Student: The target is a glyoxalase from Bacillales, or possibly one domain of it, and the binder is a nanobody. The site consists of two helical stretches and the loops that follow them.

The target sequence is MELKHINLTVDNIGETREFLQTYFDFTLKTEAGKNPEVLLGKDGFILTLMQGKDVSYPKTFHIGFPQKSKEDVDNIHTSLKVAGYKVPDPKVTPHGYTFYIKAPGNFMIEVLAFI

The starting nanobody sequence is QVQLVESGGGLVQPGGSLRLSCAASGFEFKYKAMNWVRQPPGKGLEWVSGINPNSGGKTYADSVEGRFTIIRDNDKKMVYLQMTSLKTEDTAVYYCAKDIRFIDGKLYIGGRKISEGQGTQVTVSS

Modelled complex:
Amino acid sequence: MELKHINLTVDNIGETREFLQTYFDFTLKTEAGKNPEVLLGKDGFILTLMQGKDVSYPKTFHIGFPQKSKEDVDNIHTSLKVAGYKVPDPKVTPHGYTFYIKAPGNFMIEVLAFI
Amino acid sequence: QVQLVESGGGLVQPGGSLRLSCAASGFEFKYKAMNWVRQPPGKGLEWVSGINPNSGGKTYADSVEGRFTIIRDNDKKMVYLQMTSLKTEDTAVYYCAKDIRFIDGKLYIGGRKISEGQGTQVTVSS
Repeated sequence: MELKHINLTVDNIGETREFLQTYFDFTLKTEAGKNPEVLLGKDGFILTLMQGKDVSYPKTFHIGFPQKSKEDVDNIHTSLKVAGYKVPDPKVTPHGYTFYIKAPGNFMIEVLAFI
Repeated sequence: QVQLVESGGGLVQPGGSLRLSCAASGFEFKYKAMNWVRQPPGKGLEWVSGINPNSGGKTYADSVEGRFTIIRDNDKKMVYLQMTSLKTEDTAVYYCAKDIRFIDGKLYIGGRKISEGQGTQVTVSS
């Protein structure tokens, strides 16, 4: 049994989808403007974006994107930083080299490389 | 069809000012981070400035910080680059772009051939 699908409710489907397509390699599988929109990630992971109102998440909620190396983490960090997003510098933690970003849909994303 | 049309370049003396404009169409402009990149004579592309779609967070390459200002107008689908205190090393063709990424330490620009077609020439010369 594999976890292969998550739904995230957001108040701005279009902006959240564009962000995920641009920086996290998602592909839109539905027509733009649908509710929900269906995104396909690497290896067939399914992310659905459903329209909500006044959406927020618990402070510790996040989704993670493990990378192969520190260099891949740094490249993603630079891409987001030059685009004007608020991205703290990556830090070494017990579980790897990591940084977090708040996505347009108000959920946190962790980008990490296991040491 | 994505279109990005740059204008406002010209010949200017060192210390001068120019304002570049970029008219955008064919995509959800308000959802995209927008960027200025440049290609100096005989050199590769270099990133100049970026602006976030929501908060208007602005970023600049170290070589232009304090001299250049990026501005966006989502209603008009326009991006501007206000350039002041221009130097000879600012001589380049300037392009606006959406969707830039760094992959393997290289600059990638989605959905556009920067080295061909449009752009606006800035020449800073005595």

How do they fit together?

Tutor: Every structure and outcome here comes from a structure prediction model's assessment of the interface, with nothing measured in a lab. Numbering is sequential along each chain, not by an antibody scheme.

On one helix, binder Y31 lies against target G14, E15 and E18, while binder K32 forms a salt bridge with target E18. Binder K32, D99 and R101 all hydrogen-bond to target T22. On the other helix, binder W47, T59, I100 and F102 surround target V82, and binder N52 meets the loop beyond. Each variant is compared with the parent sequence, meaning the best design so far.

Student: Tell me if F102Q compromises binding.

Tutor: Yes, predicted binding is compromised. The phenylalanine rests on target T78 and V82, with its backbone hydrogen-bonded to target S79. With glutamine the nanobody sits differently, and that backbone bonds to target E18 instead. The ring probably helps hold the original placement, and F102 stays.

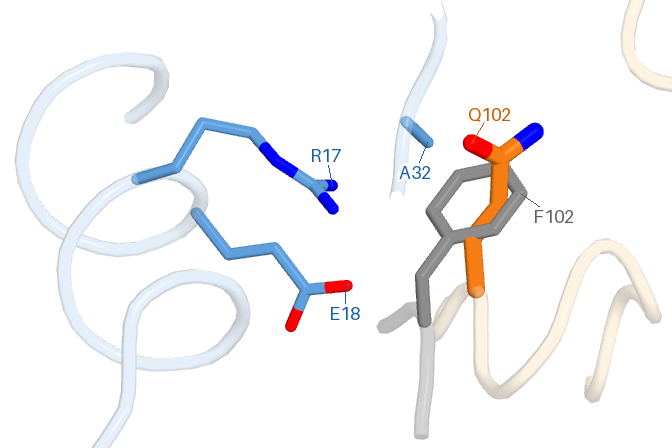
F102Q near target R17, E18 and A32, with the old binder laid onto the new pose, the old side chain gray, the new one orange and target residues blue. The close-ups each come from a single predicted structure, whose polar contacts are dashed; only those that persist from model to model count as bonds in the text.

Student: Is I100L with R101E a favourable change?

Tutor: No, it is predicted to be very unfavourable. In the parent sequence, I100 touches target V82, while R101 bonds to the backbone of target T22 and pairs with target D25. The variant cannot be placed reliably. Glutamate may be repelled by D25, but the two mutations aren't separated, and both are dropped.

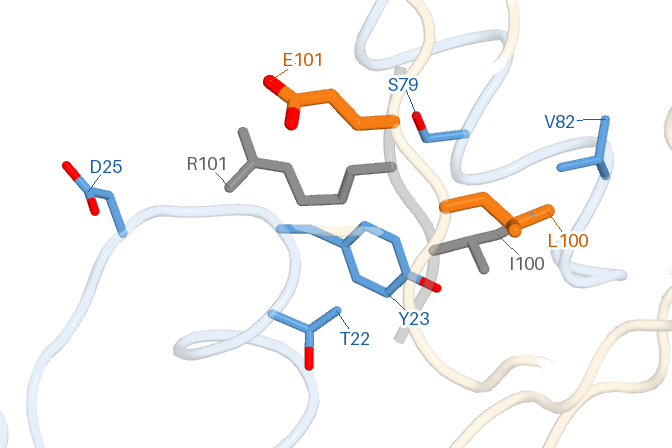
I100L and R101E with target T22, Y23, D25, S79 and V82.

Student: What do N54H and F102E together do to binding?

Tutor: They greatly weaken predicted binding, and no dependable arrangement emerges. The pair replaces both the asparagine that bonds to target E15 and the ring covering target T78 and V82. Burying a charge against valine is probably costly, though histidine may contribute too. Neither is kept.

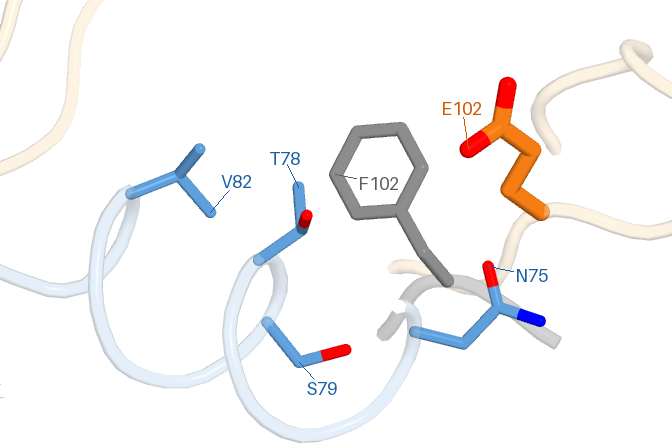
F102E with target N75, T78, S79 and V82, the variant laid onto the earlier design's pose.

Student: Does N54S with D104G make the binder less effective?

Tutor: No, it is predicted to be far more effective, and this becomes the parent sequence. Serine keeps the hydrogen bond to target E15. Binder D104 sits near another negative charge, target D72, whereas glycine just grazes target E71 and N75. Binder N52 also changes how it bonds to target A83 and loses its bond to target G84. Relief of repulsion is a plausible reason for the gain, but neither mutation is tested alone.

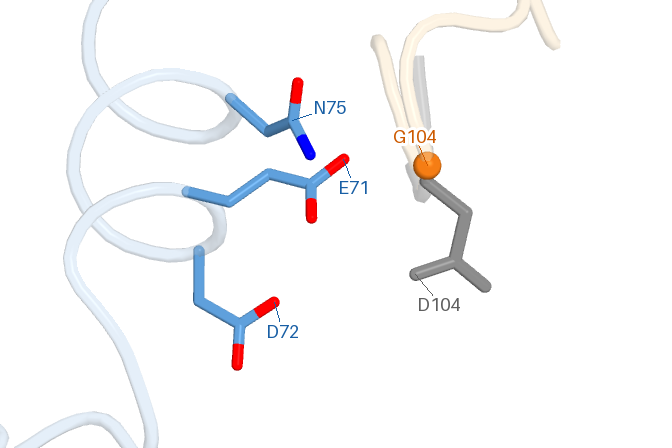
D104G with target E71, D72 and N75.

Student: Tell me if D99T compromises binding.

Tutor: Yes, severely in the prediction, so D99 stays. Both side chains lie against target T22 in this comparison. Elsewhere, binder E28 gains a salt bridge to target R17 while nearing the like-charged target E18. These contacts don't explain so large a loss.

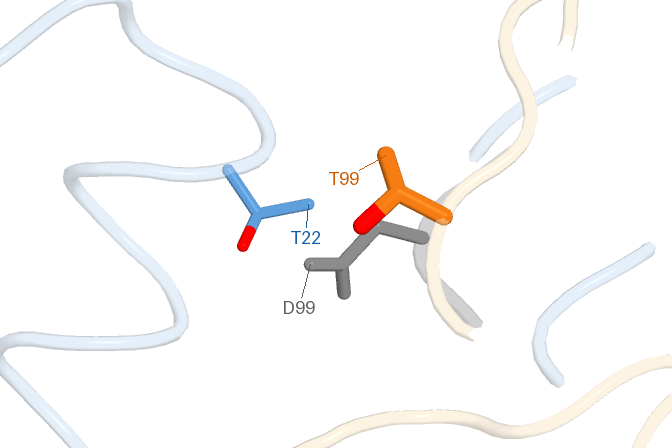
D99T with target T22.

Student: Could you say whether I100Y is favourable?

Tutor: No, it is computed to be strongly unfavourable, and I100 stays. Tyrosine touches target V82 just as isoleucine does, but binder F102 loses its own contact with that valine. The bulkier side chain may crowd its neighbour off the shared hydrophobic patch.

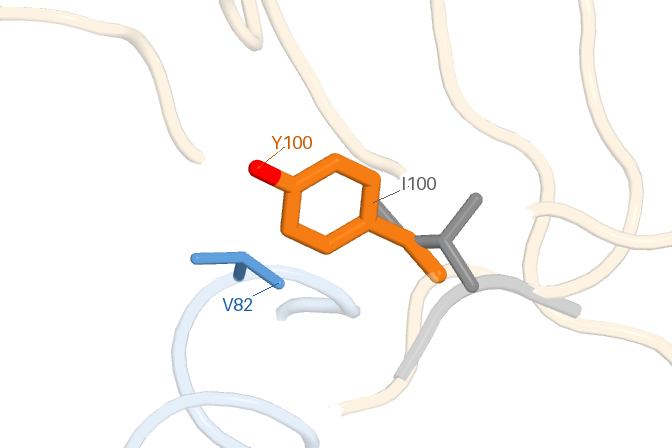
I100Y with target V82.

Student: What does K32Y with F102H do to binding?

Tutor: It sharply weakens modelled binding, so neither is carried forward. Tyrosine touches and hydrogen-bonds to target E18, but lacks lysine's salt bridge there and its bond to target T22. Histidine keeps the contacts with target T78 and S79 but loses target V82. Both helices give up an interaction, so either mutation could be responsible.

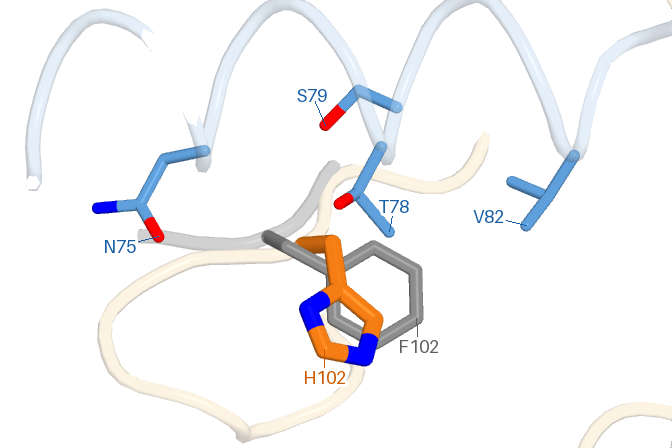
F102H with target N75, T78, S79 and V82.

Student: Does N52S render the binder less effective?

Tutor: No, it is predicted to be about equally effective, and the parent sequence keeps N52. Serine still touches target G84 and bonds through its backbone to that of target A83. Contact with target Y85 disappears, as does the bond from binder S54 to target E15, suggesting that neither is essential.

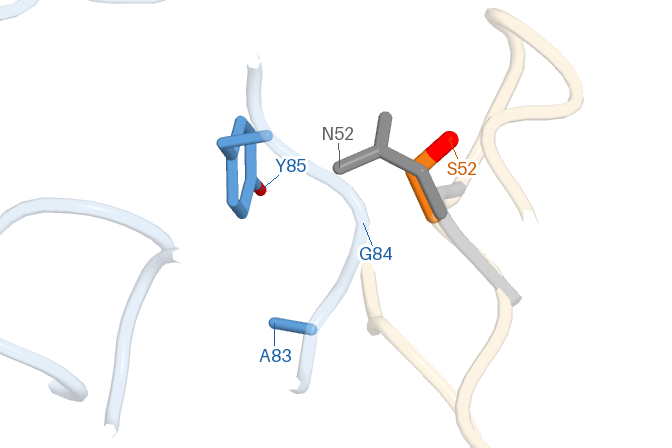
N52S with target A83, G84 and Y85.

Student: Tell me if N52F compromises binding.

Tutor: Yes, predicted binding suffers badly, and the mutation is dropped. Asparagine fits against target A83, G84 and Y85, while the phenylalanine variant has no trustworthy placement. Since serine is tolerated, I infer that there is too little room for a large ring so near the target's backbone.

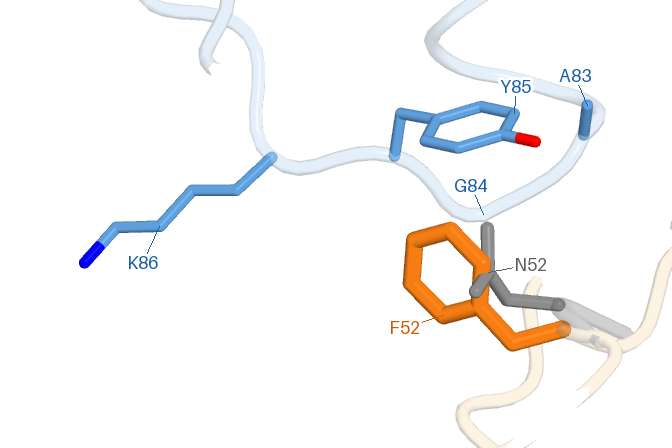
N52F with target A83, G84, Y85 and K86.

Student: Is K106E a favourable change?

Tutor: Yes, it is predicted to be favourable, and E106 joins the parent sequence. Neither lysine nor glutamate makes a consistent contact with the target, so the contacts offer no explanation. An effect on loop shape or overall charge is only a possibility.

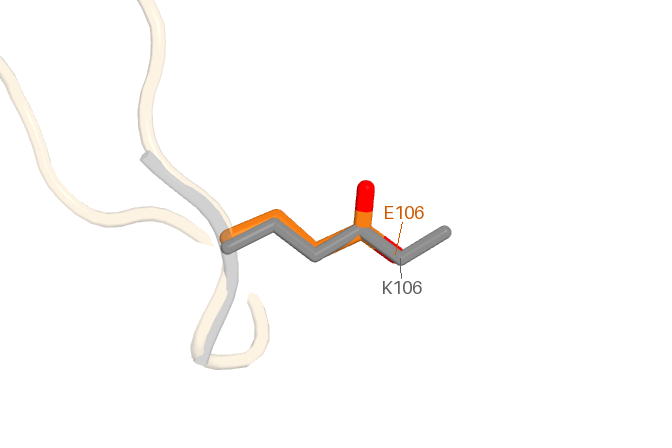
K106E, with no target residue close enough to be drawn.

Student: What does K32S do to binding?

Tutor: It weakens predicted binding, so K32 stays. Lysine reaches target E18 and T22, whereas the short serine only brushes E18. Binder D99 also stops resting against target T22, and binder R101 loses contacts with target T22 and Y23. A larger side chain here may support that whole cluster.

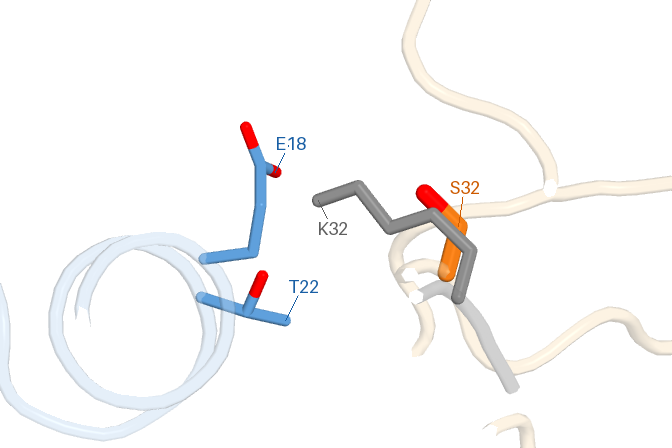
K32S with target E18 and T22.

Student: Does K32H with E106K make the binder less effective?

Tutor: No, it is computed to be about as effective, and the parent sequence is unchanged. Histidine lies against target E18 and hydrogen-bonds to it in place of the salt bridge, while binder positions 32 and 99 lose their bonds to target T22. Position 106 still makes no lasting contact. Because E106K undoes an earlier gain, histidine may be compensating, but it isn't tested alone.

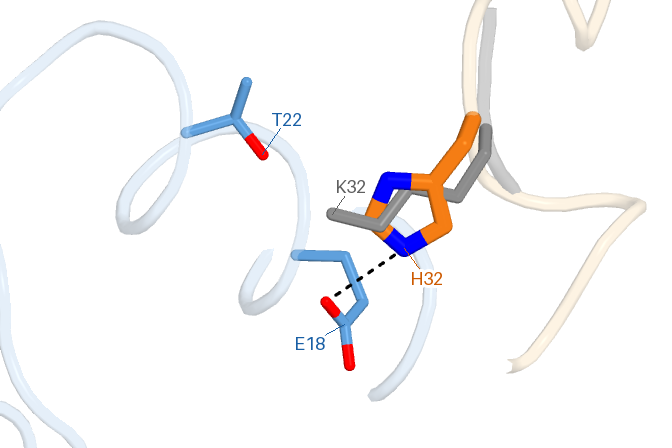
K32H with target E18 and T22.

Student: Tell me if E28D compromises binding.

Tutor: No, predicted binding is intact, though no better, so E28 stays. Glutamate forms a salt bridge with target R17 but also lies near target E18. The shorter aspartate engages neither consistently, so losing an attraction and a repulsion together may roughly cancel out.

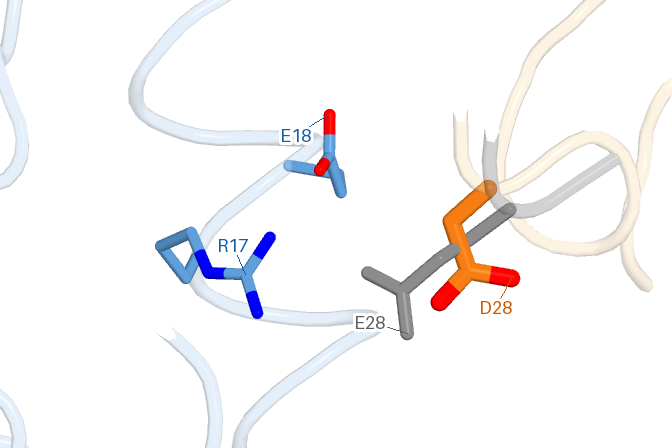
E28D with target R17 and E18.

Student: Could you say whether G50V is favourable?

Tutor: No, it is predicted to be highly unfavourable, and G50 stays. Glycine makes only glancing contact with target V82, yet with valine the model finds no convincing complex. The lack of a side chain probably leaves room for the target, so a position with little contact isn't necessarily space to fill.

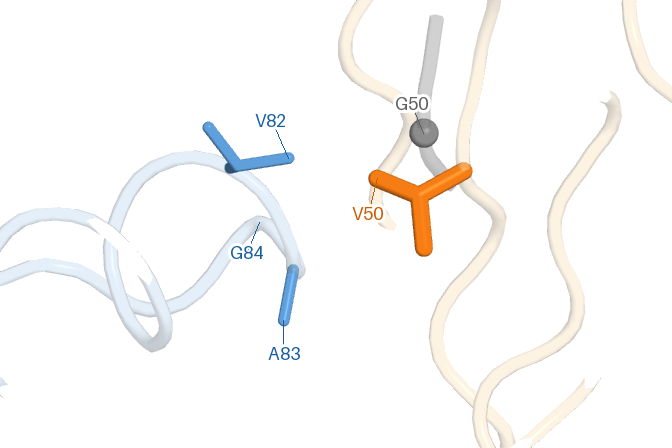
G50V with target V82, A83 and G84.

Student: What does G57R do to binding?

Tutor: It strengthens predicted binding, and R57 enters the parent sequence. Glycine scarcely reaches target G84. Arginine hydrogen-bonds to that residue's backbone and lies along target G84 and K86. Its length and hydrogen-bond donors seem to suit this loop, despite the positive charge on K86.

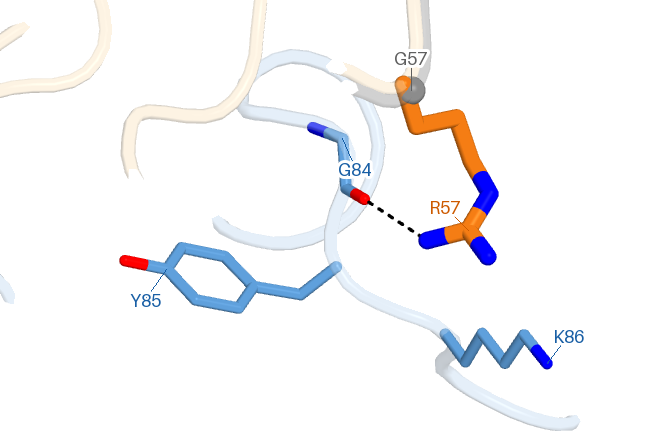
G57R with target G84, Y85 and K86.

Student: Does F102N render the binder less effective?

Tutor: Yes, far less effective in the prediction, so it is dropped. Asparagine keeps the backbone bond to target S79 and touches target N75 and T78, but no longer reaches target V82. Binder G105 also loses its backbone bond to target N75. A small polar amide seems a poor substitute for a ring covering a hydrophobic surface.

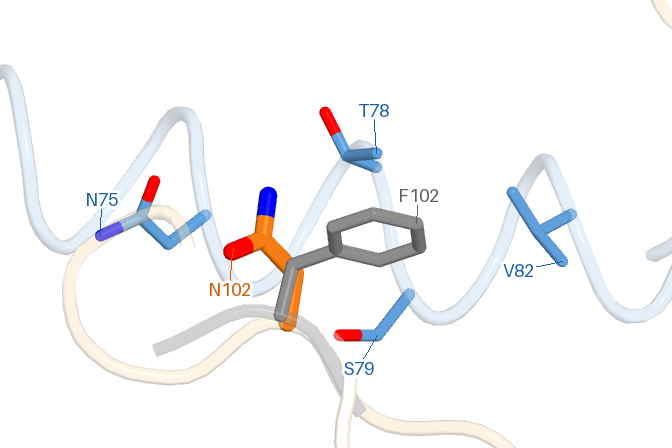
F102N with target N75, T78, S79 and V82.

Student: Tell me if F102W compromises binding.

Tutor: No, predicted binding holds steady, and the parent sequence keeps F102. Tryptophan preserves the contacts with target T78, S79 and V82, and adds target N75 without evident benefit. This supports the idea that the position needs a large, hydrophobic ring reaching the valine.

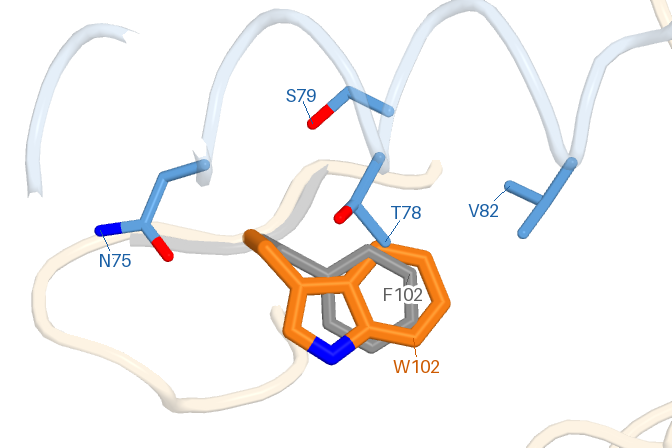
F102W with target N75, T78, S79 and V82.

Student: Which design ranks highest overall?

Tutor: The one carrying N54S, G57R, D104G and K106E. Its predicted binding is far better than that of the start, and its interface is modelled with confidence.

Its sequence is QVQLVESGGGLVQPGGSLRLSCAASGFEFKYKAMNWVRQPPGKGLEWVSGINPSSGRKTYADSVEGRFTIIRDNDKKMVYLQMTSLKTEDTAVYYCAKDIRFIGGELYIGGRKISEGQGTQVTVSS

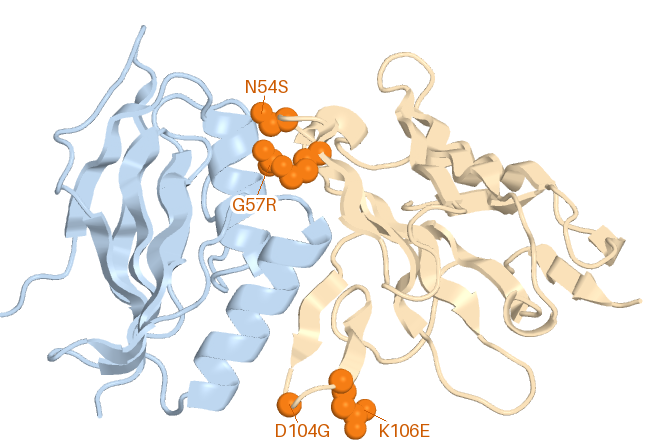
The whole final complex, with the target pale blue, the binder pale orange and the side chains that differ from the start as orange spheres.

Student: What does this target want from a binder?

Tutor: The predictions favour a close hydrophobic fit around target V82, with phenylalanine or tryptophan at binder position 102, isoleucine over tyrosine at 100, and glycine at 50. Binder W47 and T59 also touch that valine, A33 meets target A83, and Y31 covers the other helix, though none of these four is varied.

Around target E18, T22 and D25, they favour the polar cluster of binder K32, D99 and R101, with histidine a possible alternative at 32. Along the target loop from G84 to K86, they favour a compact asparagine or serine at binder position 52 and a long arginine at 57. They also prefer binder S54 and G104 as a pair, and E106 for reasons the contacts don't show.

They argue against smaller or more polar replacements for binder F102, bulky side chains at 50 or 52, serine at 32 and threonine at 99. Acidic side chains facing target D25 or D72 also look best avoided, although that evidence comes only from paired mutations.